# Mutating a minibinder against a small secreted protein

The starting design was an 89-residue minibinder that laid its second strand alongside a strand of its target, with its first helix and the following loop resting nearby. The target was a small secreted protein from leotiomyceta, or possibly one domain of it. Every structure and binding effect described here was computed rather than measured.

Target sequence: MYFSKNTIFALVASVGLVSAALPKANEYQSHDCSGNLNYGHHAFDLHMVTMDDSSHSVYQAGTGWYLFEGKTGNGGRCEGEILGTVISGTSNCLDLDNTFPGKRIRCLCNPLIGANTNGINSCQYA

Starting design: QSLRFGKGNYLLFPIKGKPVILPPDGEYSEEAVRQAFSPFVPEDLLDDYVKVFMEEIAKLKKRFPPPLSDEDKKKIEEIMNQKFKERFG

In silico complex, binder last:
């Protein structure tokens, strides 16, 4: 009761009757999200967004992301090591090549899509 | 293993050696923090990590309102890193 009421009220108050931004993962050839958009990804149900090999930064928004080292191919799935995570409620540019020294971000996974526990199952596919 | 500010307006907070990217001045829920920590924190410690983070970041947001100076950022890094070291080693 306490958790449910306070959580619901706080979430409504935080949104302020303004719709949340849609998940976004816009790719750029630059390292700082400058210049022309390389590939745009912007939809309420974005789950796994693979980074094209020509992309060197991504502007992320609208949800949390697990940042994977690997991808099964363009338009495929995230795989391999989770290099880091992005908390929901942020928006910023990530340098795909230099955010994690010696590792490249190749795929963003939205753990809220299909989540049924702590979100890991939806980003660890079978 | 230390919390650091990244370029722009976000924190790089290492949880078990893996960075979690957080807005220092953003609004985020306990559930969002839990989800961001969960790949790196053992299930039996996750609630404690999330609770300590939520308590400390709320205090820091009151003490250091945006926009953050470079000195504010350094103090936030010091306070948060010390708290987590005290609680979790």
């Amino acid at each position: 009761m306490y958790f449910s009421k306070n959580t619901i009220f706080a979430l409504v108050a935080s949104v302020g009757l303004v719709s949340a931004a849609l998940p976004k993962a816009n790719e750029y050839q630059s390292h700082d999200c400058s210049g022309n958009l390389n590939y745009g990804h912007h939809a309420f149900d974005l789950h796994m967004v693979t980074m094209d090999d020509s992309s060197h930064s991504v502007y992320q928004a609208g949800t949390g992301w697990y940042l994977f080292e690997g991808k099964t191919g363009n338009g495929g799935r995230c795989e391999g090591e989770i290099l880091g995570t992005v908390i929901s409620g942020t928006s910023n540019c990530l340098d795909l090549d230099n955010t994690f020294p010696g590792k490249r971000i190749r795929c963003l996974c939205n753990p809220l899509i299909g989540a049924n526990t702590n979100g890991i199952n939806s980003c660890q596919y079978a | 293993q230390s919390l650091r500010f990244g370029k722009g307006n976000y924190l790089l907070f290492p949880i078990k050696g893996k960075p979690v990217i957080l807005p220092p001045d953003g609004e985020y829920s306990e559930e969002a923090v839990r989800q961001a920590f969960s790949p790196f924190v053992p299930e039996d410690l996750l609630d404690d990590y999330v609770k300590v983070f939520m308590e400390e970041i709320a205090k820091l947001k009151k003490r250091f309102p945006p926009p953050l100076s470079d000195e504010d950022k350094k103090k936030i890094e010091e306070i948060m890193n010390q708290k987590f070291k005290e609680r979790f080693g």

Binder P19 and I21 paired with target T85 and I87 through backbone hydrogen bonds, while binder L22, Y28, A32, V33 and A36 gathered around I87. Binder Q35, S38 and P39 met target Y66, binder F40 lay against target I82, G84 and T85, and binder K18 formed a salt bridge with target E81. All mutations below were in the binder.

## 1. P23->D

With P23->D, predicted binding was much stronger, and this variant became the working design. Both proline and aspartate touched target T90 from the loop after the second strand. The binder shifted, however, bringing its F5, A32 and F53 against target T99, S88 and I87, respectively. Removing proline's backbone constraint may have let it settle more favorably.

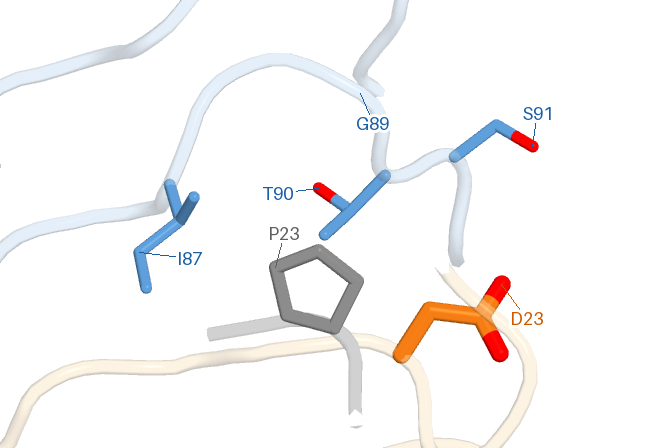
P23->D, with the old side chain in gray, the new one in orange, and target I87, G89, T90 and S91 in blue. Only one of the repeated predictions is pictured each time, with dashes for its possible hydrogen bonds; only those that persist from model to model count as bonds in the text.

## 2. P19->L

The P19->L variant was predicted to bind far worse than the working design and was dropped. Leucine kept this strand position's backbone bond to target T85 and its contact with target F100. Yet the binder moved, separating its F5 from target T99 and its P39 from target I82. Proline's compact ring may have fitted the strand pairing better.

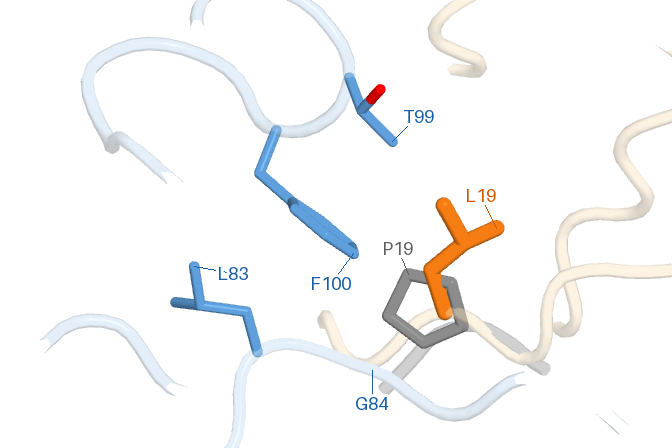
P19->L beside target L83, G84, T99 and F100.

## 3. A32->V

A32->V underperformed in silico, so alanine stayed. In the first helix, alanine had touched target S88, whereas valine reached both I87 and S88. The added contact may have been outweighed by crowding, or by valine's poorer fit to helical geometry.

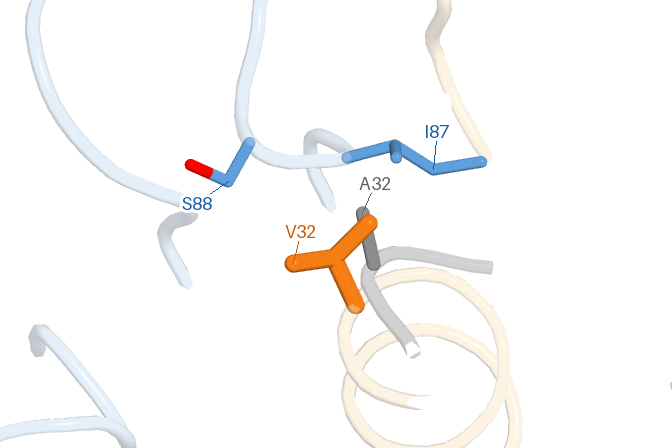
A32->V with target I87 and S88.

## 4. F40->R

Predicted binding was much weaker after F40->R, which was discarded. The loop phenylalanine had covered target I82, G84 and T85, but arginine only grazed I82 and L83. The binder shifted, and its P39 lost target I82 as its F5 lost target T99. A flexible, charged side chain probably suited this largely nonpolar patch less than a flat ring did.

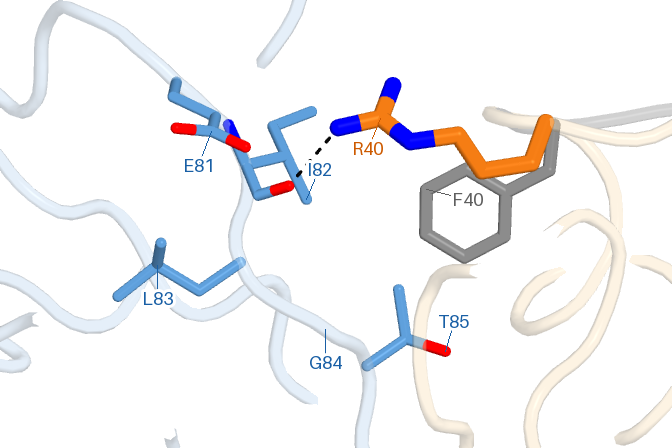
F40->R near target I82, L83, G84 and T85.

## 5. A36->W

A36->W underperformed badly in silico and was not kept. This first-helix alanine had nestled against target I87 while its backbone bonded to target T85. With tryptophan, the binder could not be placed reliably, so its contacts were unknown. The large ring probably lacked room.

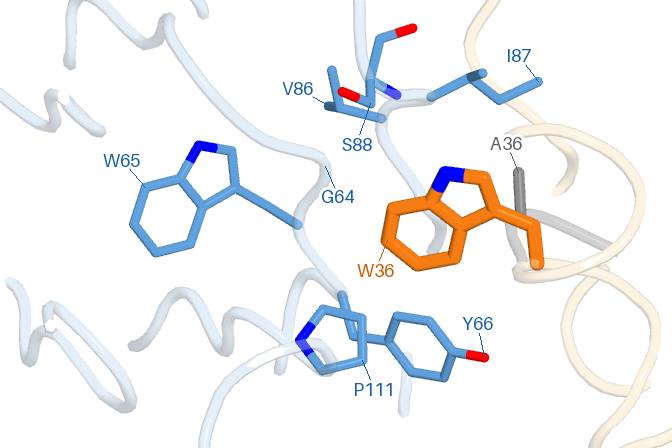
A36->W among target Y66, V86, I87 and P111.

## 6. P39->Y

The variant carrying P39->Y was predicted to bind much worse, leaving the working design unchanged. Proline had rested on target Y66 and I82 from the loop after the first helix. Tyrosine yielded no trustworthy arrangement of the complex, perhaps because it added bulk and relaxed a turn that proline had held.

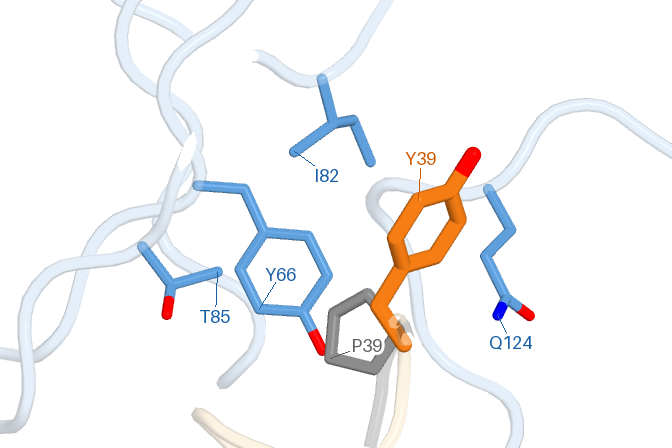
P39->Y with target Y66, I82, T85 and Q124.

## 7. V20->L

V20->L weakened predicted binding and was set aside. Valine in the second strand had touched target I87. Leucine added target T85, and binder Y28 reached target T90. These gains did not explain the result, though valine's branching near the backbone generally suits strands better.

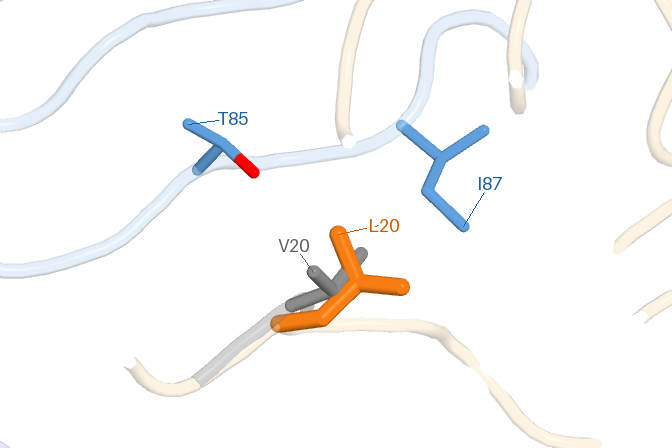
V20->L beside target T85 and I87.

## 8. R4->Y

R4->Y left predicted binding about the same and was not adopted. Neither residue made lasting contact with the target from this loop. Binder F5 lost target T99, suggesting that this contact mattered little.

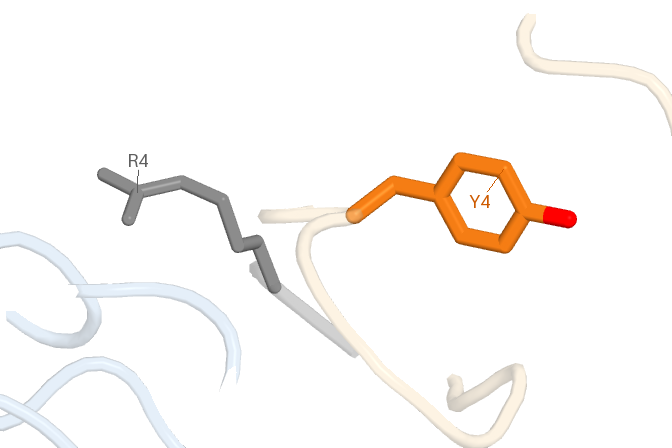
R4->Y, with the old binder laid onto the new pose and no target residue close enough to draw.

## 9. L46->Y

With L46->Y, the binder was predicted to bind worse, so leucine remained. Neither side chain steadily engaged the target from the second helix, but binder Y10 lost its contact with target L94. The aromatic ring may have acted indirectly by altering the binder's own packing.

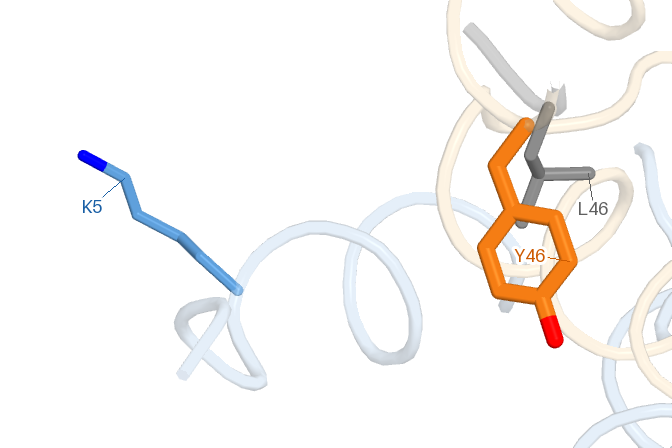
L46->Y with target K5.

## 10. A36->Q

A36->Q made predicted binding far weaker and was rejected. Glutamine retained alanine's contact with target I87, reached Y66 and P111, and hydrogen-bonded to Y66, T85 and the backbone of V86 and S88. Meanwhile, binder F5, A32 and Q35 lost target T99, S88 and P111, respectively. Together with the tryptophan result, this suggested that the helix needed a small residue here, whatever bonds a larger one offered.

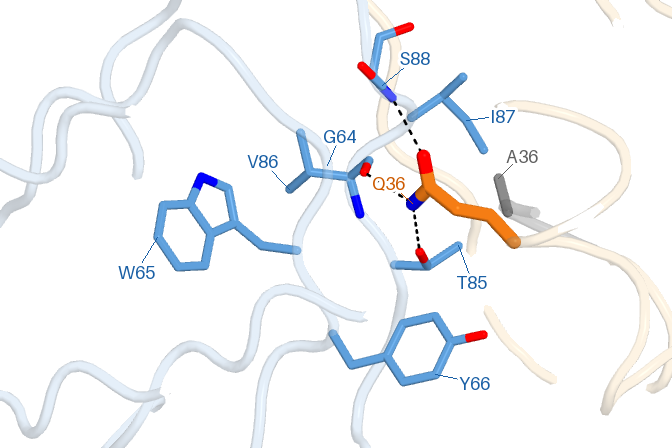
A36->Q among target Y66, T85, V86, I87 and S88.

## 11. L22->N

The L22->N variant greatly underperformed the working design in silico and went no further. Leucine in the second strand had pressed against target I87, whereas asparagine left the binder's placement uncertain. A shorter, polar side chain plausibly disrupted the hydrophobic cluster around that isoleucine.

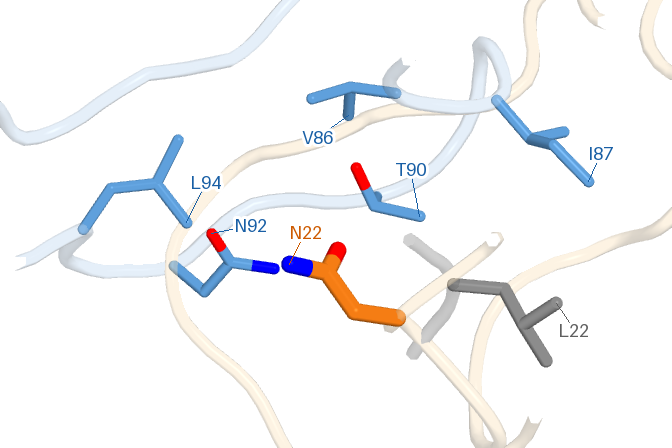
L22->N, with the variant laid onto the earlier design's pose, near target V86, I87, T90, N92 and L94.

## 12. L46->R

Predicted binding was essentially unchanged by L46->R, and leucine was retained. Like leucine, arginine formed no persistent target contact. Its tolerance suggested that the earlier setback at this helix position reflected something about tyrosine more than a need for leucine.

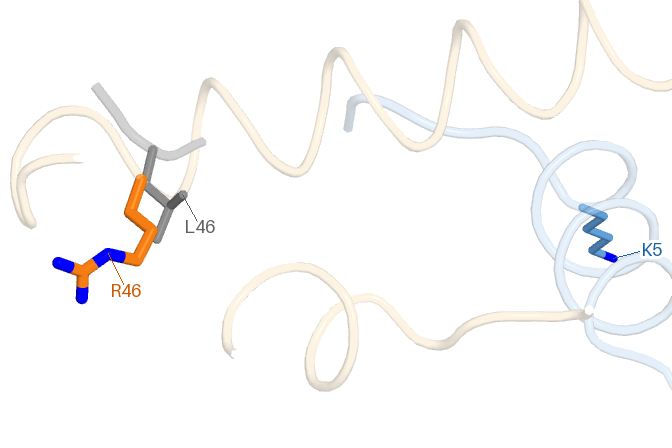
L46->R with target K5.

## 13. E27->T

E27->T outperformed the working design in silico and was carried forward alongside P23->D. The loop glutamate had only brushed target S88, and threonine had no regular target partner. Nearby, however, binder D23 gained hydrogen bonds to target N92 and the backbone of S91, and binder Y28 met target T90, although binder F5 lost target T99. A shorter, uncharged residue may have helped the loop present its neighbors to the target.

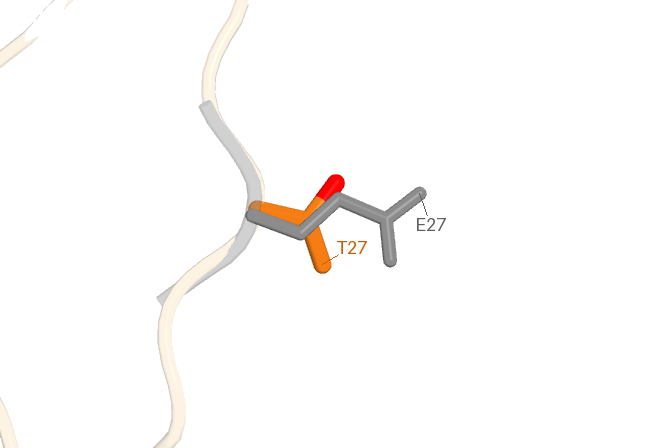
E27->T, with no target residue close enough to draw.

## 14. I57->D

I57->D was predicted to bind far worse than the new working design and was abandoned. Neither residue held a target contact from the second helix. Still, the binder moved, and its I21, D23 and Y28 lost their respective contacts with target L94, N92 and T90. A charge at this hydrophobic position may have disturbed the fold supporting the interface.

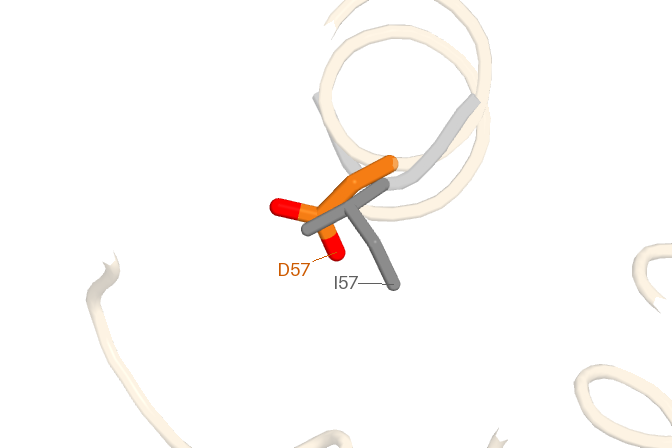
I57->D, with the old binder laid onto the new pose and no target residue near enough to show.

## 15. D23->P

The reversion D23->P gave much weaker predicted binding, so aspartate stayed. Proline still touched target T90 but lacked the hydrogen bonds to S91 and N92. Binder Y28 also lost target G89 and T90, and binder Y10 lost target L94. Aspartate was thus favored with either residue at binder position 27, probably for its backbone freedom as well as its polar group.

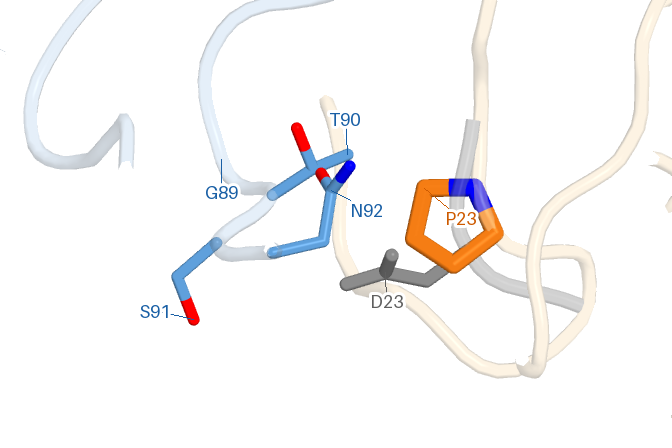
D23->P beside target G89, T90, S91 and N92.

## 16. Q35->K

Q35->K underperformed by a wide margin in silico and was left out. Lysine preserved this first-helix position's backbone bond to target Y66 and its contact with target L112, but lost target P111. A neutral amide may have suited that nonpolar surface better than a positive charge.

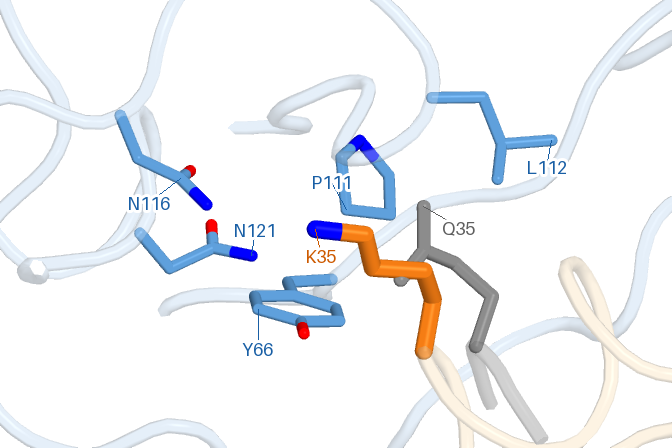
Q35->K near target Y66, P111 and L112.

## The final design and what the target favored

The best design came from variant 13 and combined P23->D with E27->T. It was predicted to bind far better than the starting design, with a confidently modelled interface.

Final design: QSLRFGKGNYLLFPIKGKPVILDPDGTYSEEAVRQAFSPFVPEDLLDDYVKVFMEEIAKLKKRFPPPLSDEDKKKIEEIMNQKFKERFG

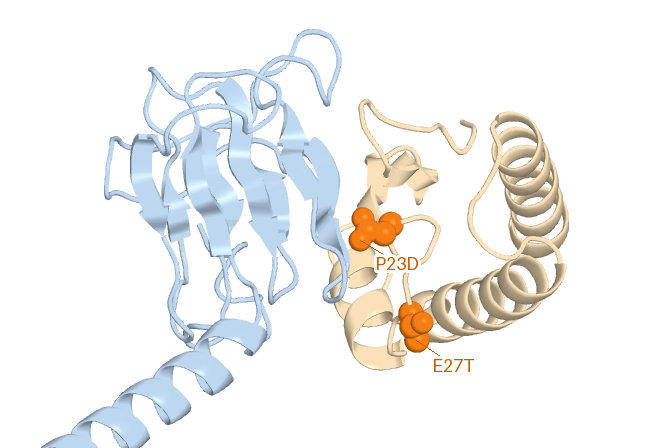
The final complex, with the target in pale blue, the binder in pale orange, and the side chains from P23->D and E27->T as orange spheres.

The predictions favored a binder strand paired with target T85 and I87 through P19 and I21, with nonpolar binder residues V20, L22, Y28, V33 and F53 surrounding target I87. On the binder, they preferred small alanines at 32 and 36, neutral glutamine at 35, compact prolines at 19 and 39, and an aromatic ring at 40. Aspartate at binder position 23 suited the target's polar T90 to N92 stretch, especially with threonine at 27.

They disfavored enlarging binder residues 19, 20, 32, 36 or 39, placing positive charge at 35 or 40, and restoring proline at 23. Polar replacements for binder L22 and I57, and tyrosine at 46, also fared poorly. Extra contacts alone did not ensure stronger predicted binding, which seemed to depend more on a close fit and a well-supported binder fold.